# Tuning a minibinder against a Uma2 family endonuclease

The target is a Uma2 family endonuclease from Cyanophyceae, or possibly one domain of it.

Target sequence: MITTLIEPEAEPILISDLTWREFKAVEQLIDPPGLRLSFLDGVLEILKNPGKKYQIIKERIASLVEIYLEFLELDFTSTGSVTLENEFEKVKKEGDKSYELGANRKRPDLVIEVVVSSGGIDKLEAYKRLQIPEVWFWMNDELLFYSY

Starting binder, 74 residues: MDYKPLNKIDDDDDDDDEKAVVKRASLLNELFKLLIYSDDDDKLKKLLEKHGVSAENAKILYYIIKKKKKKKKK

The two are predicted to dock like this:
Amino acid sequence: MITTLIEPEAEPILISDLTWREFKAVEQLIDPPGLRLSFLDGVLEILKNPGKKYQIIKERIASLVEIYLEFLELDFTSTGSVTLENEFEKVKKEGDKSYELGANRKRPDLVIEVVVSSGGIDKLEAYKRLQIPEVWFWMNDELLFYSY
Amino acid sequence: MDYKPLNKIDDDDDDDDEKAVVKRASLLNELFKLLIYSDDDDKLKKLLEKHGVSAENAKILYYIIKKKKKKKKK
């Protein structure tokens, strides 16, 4: 029996009209355990880390993804959760799981995100500016795939 | 360069390779949903029947299910 759990109600706090420098100053001041910060187009997104249900789902997704990559015989390296930022593009995004495919990779080739909020910044635009070629979302009990 | 969603076929592009990608995405979506929340053998059998006409998709199903069960046993 599959039981659909009620998704966590997580609304991000959005602070608009910040420069990158102002964002970094706020980031340094709040230095928060238990918060996830993202930045795109002058908007700082602050979201509480979700609880145990999210952690269980995240780890189960990672296990299944790694089995699938193994089936495909891809040479992958799990790089865990990841904080990605680019000062030139003025963007920061945290990803839940990340993988490099092949050798000598400078950044992840695949990022997995378990989506826990109903709003916030444009996640795909953030990953696009961070030059991540493939992103998978787990959202509303669905696995969504986006790739160049 | 922009992202293409792999779960759905673009109305402007209807070739056989894109249909195969969408079918693979559909398979993975259904399989992951089932294995994240339960381990229901009857639903796994129905999933194999739905996707099993493709030899490659049947191999994917079998491989992931078998490896998942091995990890549970330690």

The site combines a largely hydrophobic target helix, from Ile57 to Phe71, with the neighboring strands around Trp138 and Phe145. The binder covers it with helices 1 and 3 and lays its N-terminal loop along the target's last strand.

All structures and binding outcomes here are computed, not measured. Each design is compared with the baseline, the best design so far, which is initially the starting binder.

## 1. M1W, P5M, N7W and F32L

Taken together, these mutations are predicted to disfavor binding strongly, and no reliable pose emerges. In the baseline, the binder's Met1 and Pro5 rest on target Tyr148 and Tyr146, its Asn7 hydrogen-bonds to the strand backbone, and its Phe32 sits against target Leu64, Val65 and Leu143. Tryptophan cannot mimic asparagine's amide, and leucine fills less space than phenylalanine, but the causes cannot be separated.

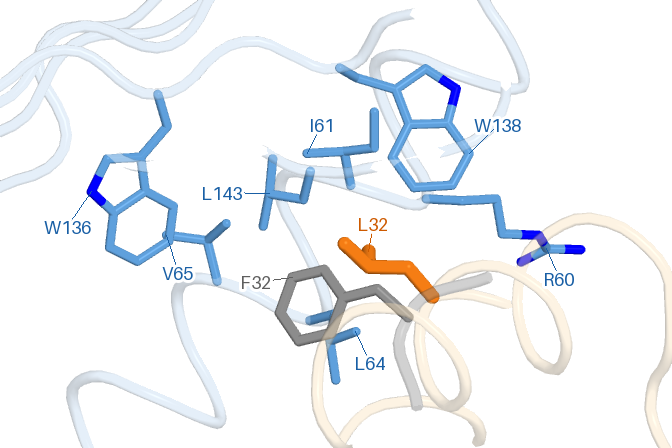
F32L near target Leu64, Val65 and Leu143, with the old side chain gray, the new one orange and target residues blue. These views use one predicted model apiece and draw its polar contacts as dashes; only those that persist from model to model count as bonds in the text.

## 2. K69R

I'd call K69R neutral for predicted binding, so the baseline stays. The binder's Lys69, in helix 3, has no steady partner, and arginine only brings a like charge near target Arg60. Helix 3 also trades some contacts around target Phe71, to no net benefit.

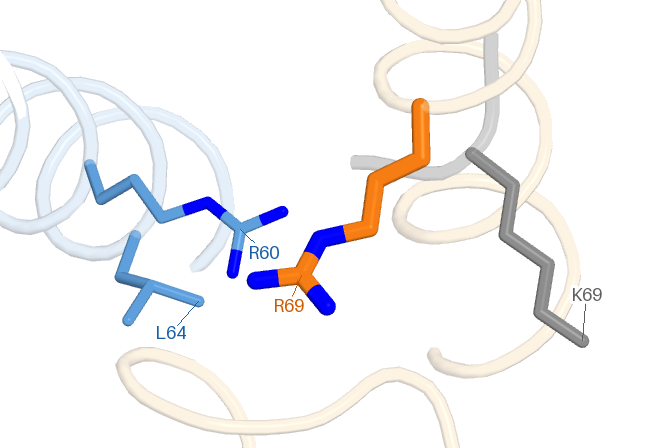
K69R near target Arg60 and Leu64, with the old binder laid onto the new pose.

## 3. Y37F

The model reports essentially unaltered binding for Y37F, which is not kept. In the binder loop after helix 1, phenylalanine lies against target Ile57, Trp138 and Asp141 just as tyrosine does, but cannot hydrogen-bond to Asp141. The hydroxyl therefore seems dispensable.

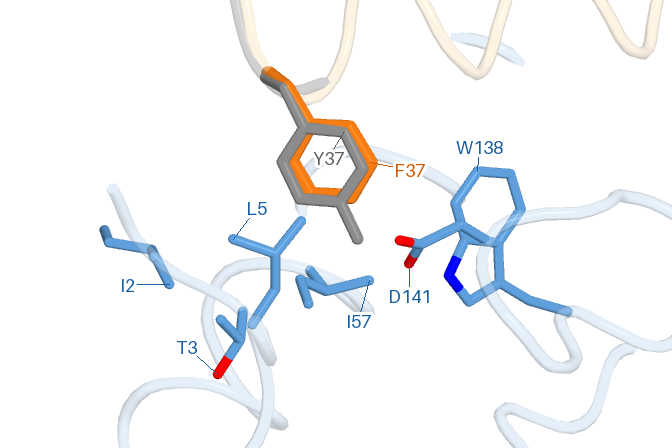
Y37F beside target Ile57, Trp138 and Asp141.

## 4. Y3M, K4T, K33F and Y63F

This variant is expected to bind far worse, and the model cannot place it confidently. The binder's Tyr3 normally nestles among target Leu124, Tyr127 and Lys128 and hydrogen-bonds to the backbone there, which methionine's side chain cannot replicate. That loss is only one suspect: binder Lys4, Lys33 and Tyr63 also meet the target, at Ser147, Trp138 and Phe71 respectively.

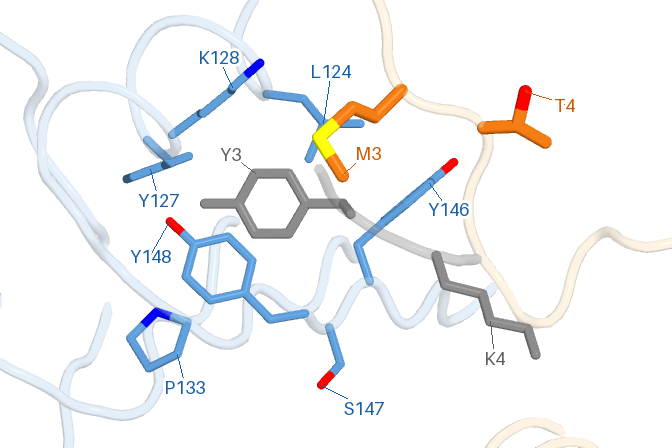
Y3M and K4T near target Tyr127, Lys128 and Ser147, with the variant laid onto the earlier pose.

## 5. M1G, P5L, I36V and I64L

The verdict on this set is a predicted improvement, and all four mutations enter the baseline. In the binder's N-terminal loop, Gly1 largely gives up methionine's contact with target Tyr148, while Leu5 keeps proline's contact with Tyr146. In helix 3, the binder's new Leu64 lies on target Glu70 and Phe71, where isoleucine met Ile67 and Tyr68.

At the end of helix 1, binder Val36 retains target Trp138 but lets go of Ile57, Arg60 and Ile61. Target Arg60 instead hydrogen-bonds to the backbone of binder Leu35 and Ser38 and forms a salt bridge with binder Asp39. The smaller valine may permit this rearrangement, but no single mutation can take the credit.

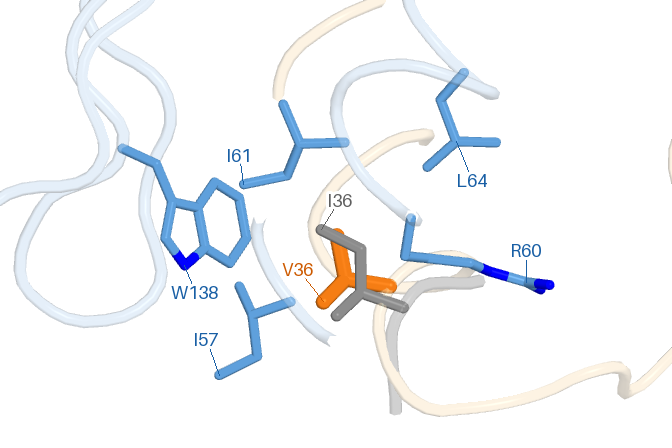
I36V among target Ile57, Arg60, Ile61 and Trp138.

## 6. K4R, F32Y, L35E and D39I

As a group, these mutations appear to weaken predicted binding and are dropped. The pose shifts: binder Tyr32 leaves target Leu64 and Val65 for Arg60 and Ile61, and hydrogen-bonds to Trp138. Binder Glu35 meets Arg60 but abandons leucine's packing on target Leu64.

The binder's Ile39 cannot keep aspartate's salt bridge to Arg60, and its Arg4 loses the backbone pairing with target Ser147. Putting polar groups on a greasy patch plausibly contributes to the decline.

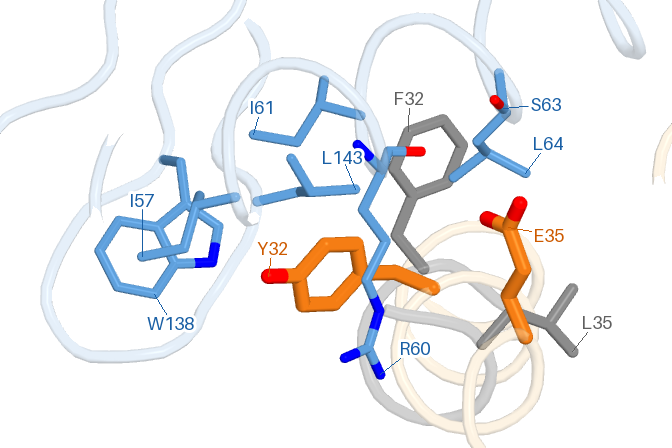
F32Y and L35E near target Arg60, Ile61, Leu64 and Trp138.

## 7. K68I

I'd call K68I a heavy loser in predicted binding. In helix 3, the binder's Lys68 rests on target Ile67 and pairs with Glu66, whereas isoleucine only grazes Arg60, Leu64 and Ile67. Binder Tyr37, Ser38 and Asn57 lose contacts too, so the cost may come from a branched side chain unsettling the wider fit.

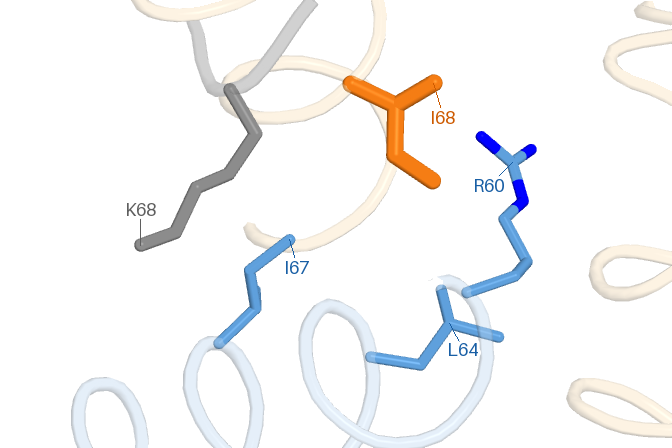
K68I near target Arg60, Leu64 and Ile67, with the old binder laid onto the new pose.

## 8. K4F

The model reports improved binding for K4F, which joins the baseline. The binder's Lys4 pairs with target Ser147 through its backbone alone, while phenylalanine finds a hydrophobic partner in target Leu101.

The whole N-terminal loop repositions. Binder Gly1 and Asp2 now hydrogen-bond to Ser147, and binder Tyr3 leaves target Leu124 and Tyr127 and gains Phe145. The binder's Leu5 sits among target Leu69, Leu110 and Trp136. Design 6 moves Tyr3 similarly without a net gain, which suggests that the added hydrophobic packing matters.

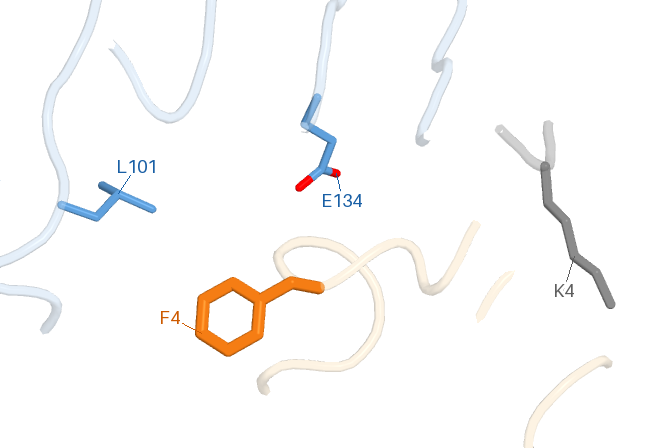
K4F near target Leu101 and Glu134, with the old binder laid onto the new pose.

## 9. K68A

The K68A variant is expected to bind about equally, so lysine stays. Alanine at this binder position still touches target Ile67 but forfeits salt bridges with Glu66 and Glu70. Those charge pairs seem to add little, so a lost salt bridge is a doubtful explanation for K68I. Side-chain shape may matter more, although the two designs have different baselines.

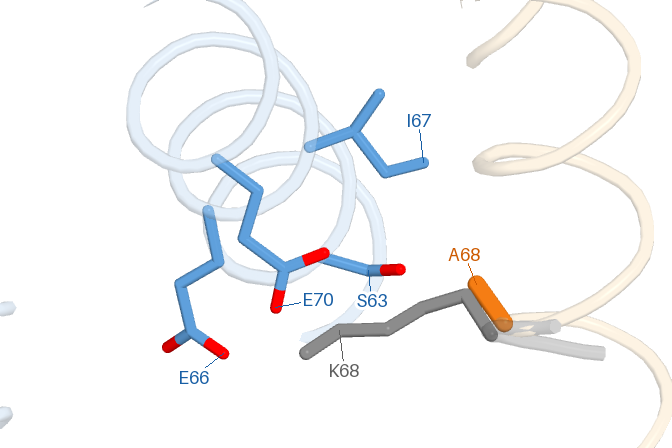
K68A beside target Glu66, Ile67 and Glu70.

## 10. I9K, A25S, L28K and V36A

The prediction for this combination is much poorer binding, with no dependable pose. In helix 1, the binder's Ala25 and Leu28 cover target Phe145, and Leu28 also meets Tyr68. Placing a hydroxyl and a charge against these rings is probably costly. Binder Val36 also shrinks beside target Ile61 and Trp138, while binder Ile9 has no steady contact to lose.

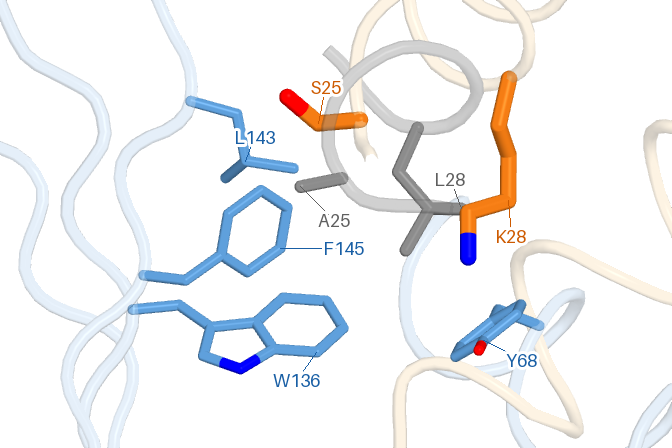
L28K and A25S near target Tyr68 and Phe145, with the variant laid onto the earlier pose.

## 11. D2N

Taken on its own, D2N appears binding-neutral in the model and is not adopted. Both residues hydrogen-bond to target Ser147 through the binder's backbone, which likely explains why removing the side-chain charge makes little difference.

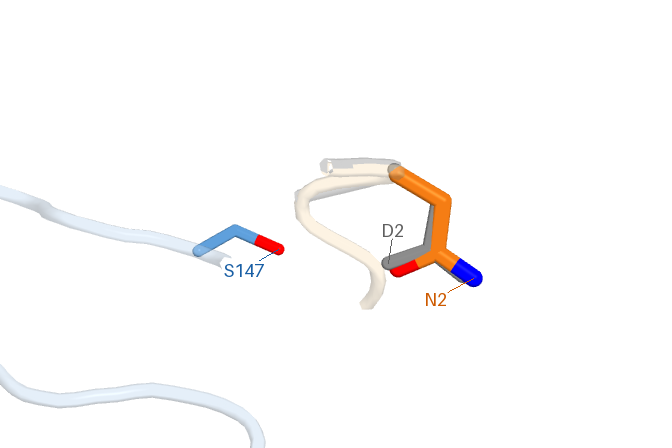
D2N beside target Ser147.

## 12. F4V, L5M, N29I and N57P

I'd call this set a major loss for predicted binding, and its pose is unresolved. It alters the binder's Phe4 and Leu5, which pack on target Leu101 and around Trp136. Isoleucine also removes the amide that binder Asn29 offers to the backbone of target Leu143, and proline may distort helix 3 beside target Phe71. Any of these could contribute.

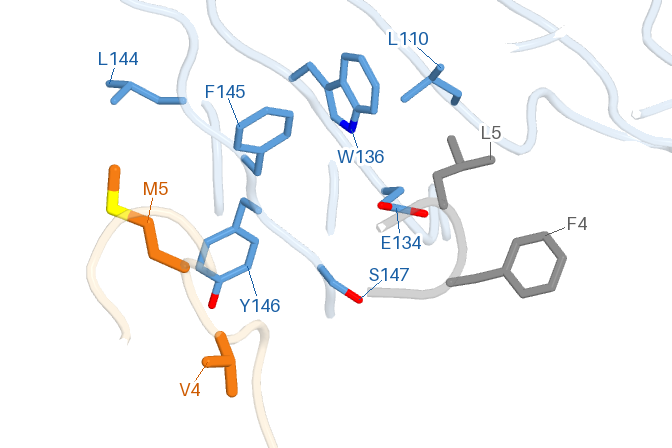
L5M and F4V near target Leu110, Glu134 and Trp136, with the variant laid onto the earlier pose.

## 13. L35S, V36Y, N57I and K68Y

The model reports severely impaired binding for these mutations and settles on no trustworthy pose. Serine removes the hydrophobic cover that binder Leu35 gives target Leu64, and tyrosine may crowd the space binder Val36 occupies by target Ile61 and Trp138. The helix 3 mutations, facing target Phe71 and Ile67, further obscure the cause.

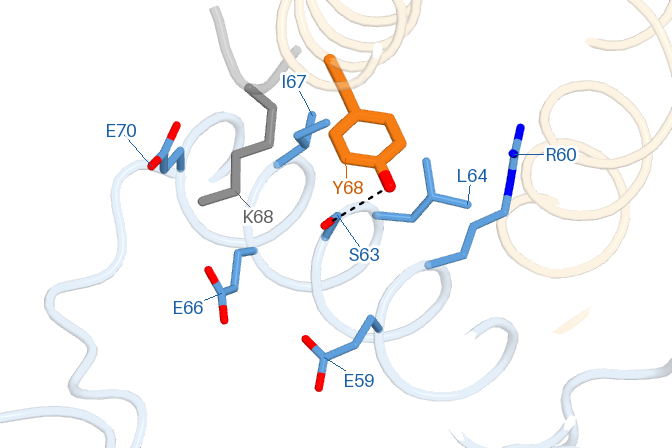
K68Y near target Glu66, Ile67 and Glu70.

## 14. N29Y

The N29Y variant is expected to bind far worse, and this mutation alone leaves the pose uncertain. The binder's Asn29 reaches from helix 1 to hydrogen-bond with the backbone of target Leu143. Tyrosine is much larger and probably cannot present its hydroxyl at the same spot. A compact polar side chain seems to suit this position, consistent with design 12, which includes N29I.

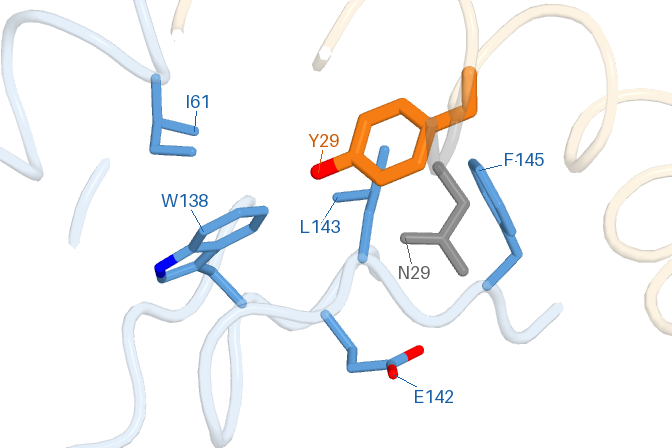
N29Y near target Trp138, Leu143 and Phe145, with the variant laid onto the earlier pose.

## 15. F4V, L5W, L35I and L64R

The computed result for this group is a steep drop in binding, without a credible pose. Valine shortens the binder's reach toward target Leu101, and tryptophan may overfill the hollow by target Leu110 and Trp136. Binder Leu35 changes shape against target Leu64, while arginine puts a charge where binder Leu64 meets target Ile67 and Phe71. Their separate effects are unknown.

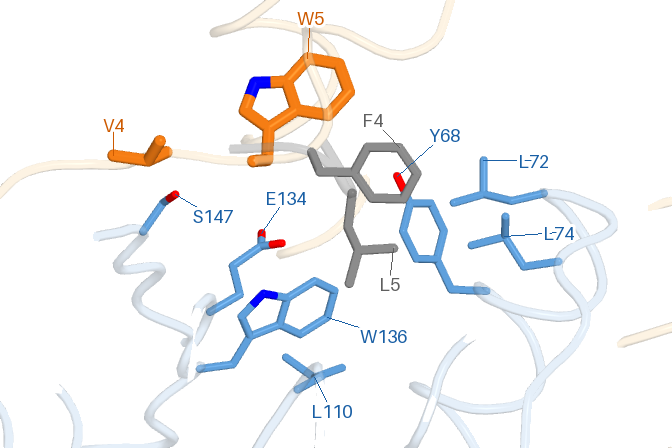
L5W and F4V near target Tyr68, Leu110 and Trp136, with the variant laid onto the earlier pose.

## 16. Y3I, K8R, R24Q and L28E

Taken together, these mutations strongly disfavor predicted binding, and the binder has no well-defined placement. The binder loses its Tyr3 ring along target Phe145 and Tyr146, and its Arg24, which hydrogen-bonds to target Tyr68. K8R is a milder swap beside target Leu72 and Leu74. As in design 10, binder position 28 carries a charge into an aromatic patch, a plausible but unproven cause.

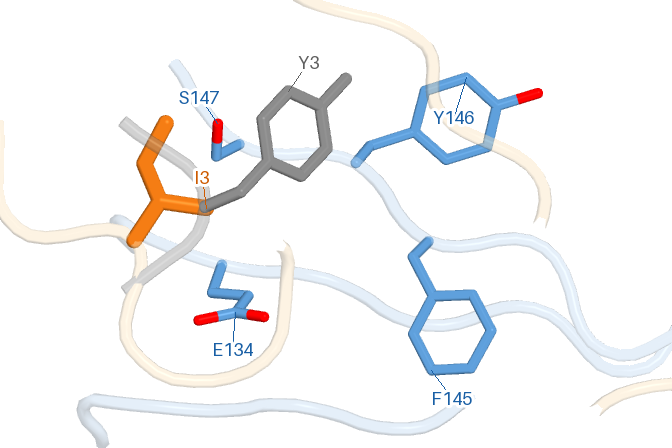
Y3I beside target Phe145, Tyr146 and Ser147.

## 17. A25G

I'd call A25G a substantial loser for predicted binding. The methyl group of binder Ala25 rests on target Phe145, which glycine hardly reaches. Binder Val22 gains target Tyr146, but the N-terminal loop loses hydrogen bonds to Ser147 and the packing of its Tyr3 on Phe145. Removing the methyl may both leave a gap and loosen helix 1, since glycine is a poor helix former.

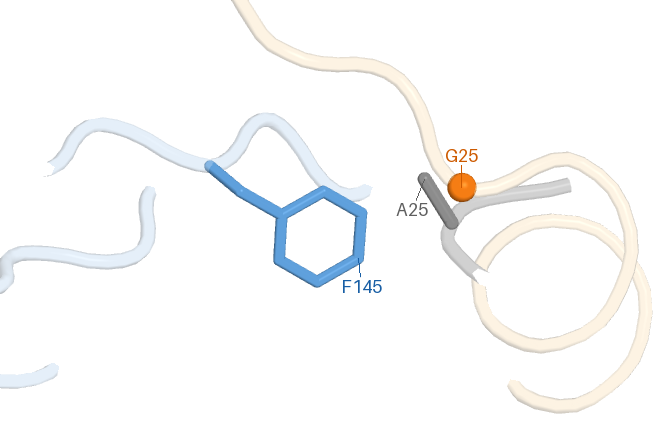
A25G beside target Phe145.

## 18. L28Q, V36A, L64V and K67D

The model reports greatly impaired binding for this set, with no convincing pose. Glutamine makes binder position 28 polar against target Tyr68 and Phe145. The smaller residues at binder positions 36 and 64 probably thin the packing on target Trp138 and Phe71, and binder Asp67 could repel target Glu70. No one mutation can be singled out.

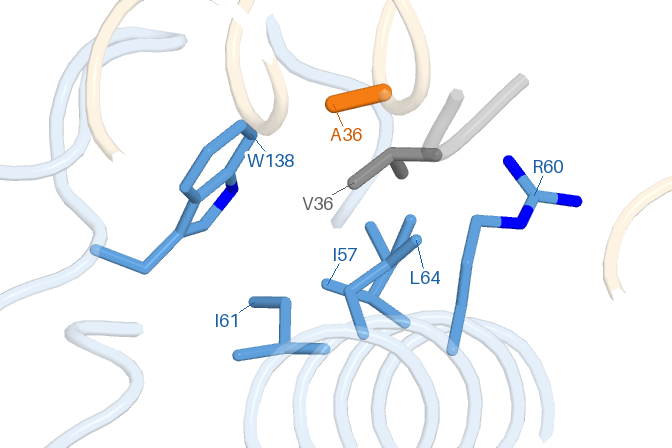
V36A near target Ile61, Leu64 and Trp138.

## 19. I60K

The I60K variant is expected to bind about as well as the baseline, which stands. In helix 3, lysine keeps isoleucine's packing on target Phe71, hydrogen-bonds to that residue's backbone and forms a salt bridge with target Glu73. Meanwhile, binder Arg24 loses target Tyr68 and binder Leu61 loses Phe71, so gains and losses may cancel.

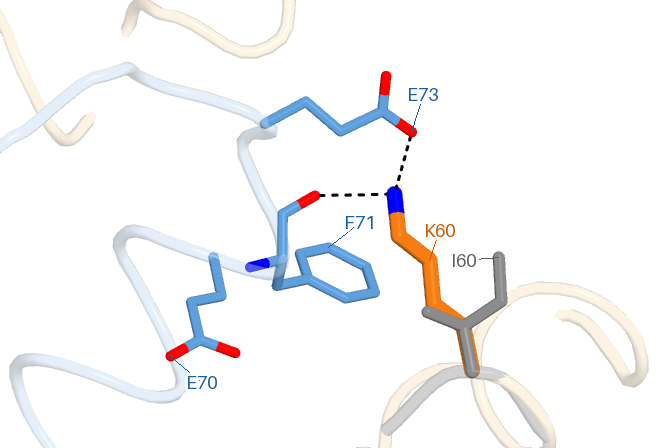
I60K beside target Phe71 and Glu73.

## What this target wants from a binder

The best design is design 8, carrying M1G, K4F, P5L, I36V and I64L. It is predicted to bind far better than the starting binder, with a confidently modelled interface.

Final sequence: GDYFLLNKIDDDDDDDDEKAVVKRASLLNELFKLLVYSDDDDKLKKLLEKHGVSAENAKILYYLIKKKKKKKKK

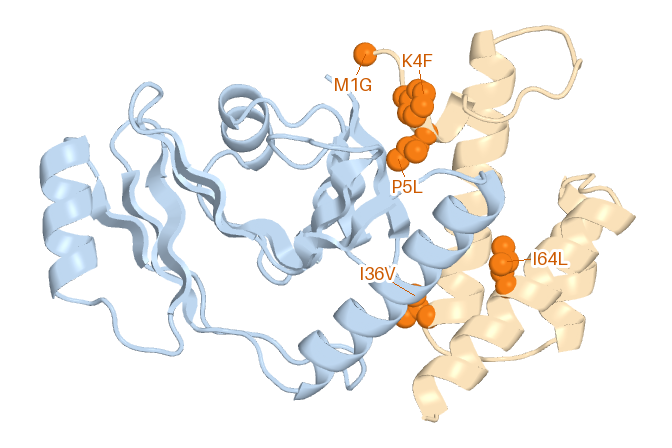
The final complex, with the target pale blue, the binder pale orange and side chains that differ from the start shown as orange spheres.

The predictions favor an N-terminal loop that hydrogen-bonds to target Ser147 through its backbone and offers hydrophobic side chains. Binder Phe4, against target Leu101, is the only improvement traced to a single mutation. Beside it, binder Leu5 sits by target Leu110 and Trp136, and binder Tyr3 follows the strand.

In helix 1, the clearest preferences are a small nonpolar Ala25 against target Phe145 and a compact, polar Asn29 facing the backbone of target Leu143. Binder Leu28, Phe32, Leu35 and Val36 cover the hydrophobic surface between the target's helix and strands, and in helix 3 binder Leu64 covers target Ile67 and Phe71. Support for these comes from contacts and grouped mutations, so it is less direct.

The predictions argue against glycine at binder position 25, tyrosine at 29, isoleucine at 68 and, more tentatively, polar or charged groups on the hydrophobic face of helix 1. Peripheral polar contacts seem to matter less: removing the binder's Tyr37 hydroxyl or Lys68 salt bridges, or adding a salt bridge through binder Lys60, leaves computed binding about the same.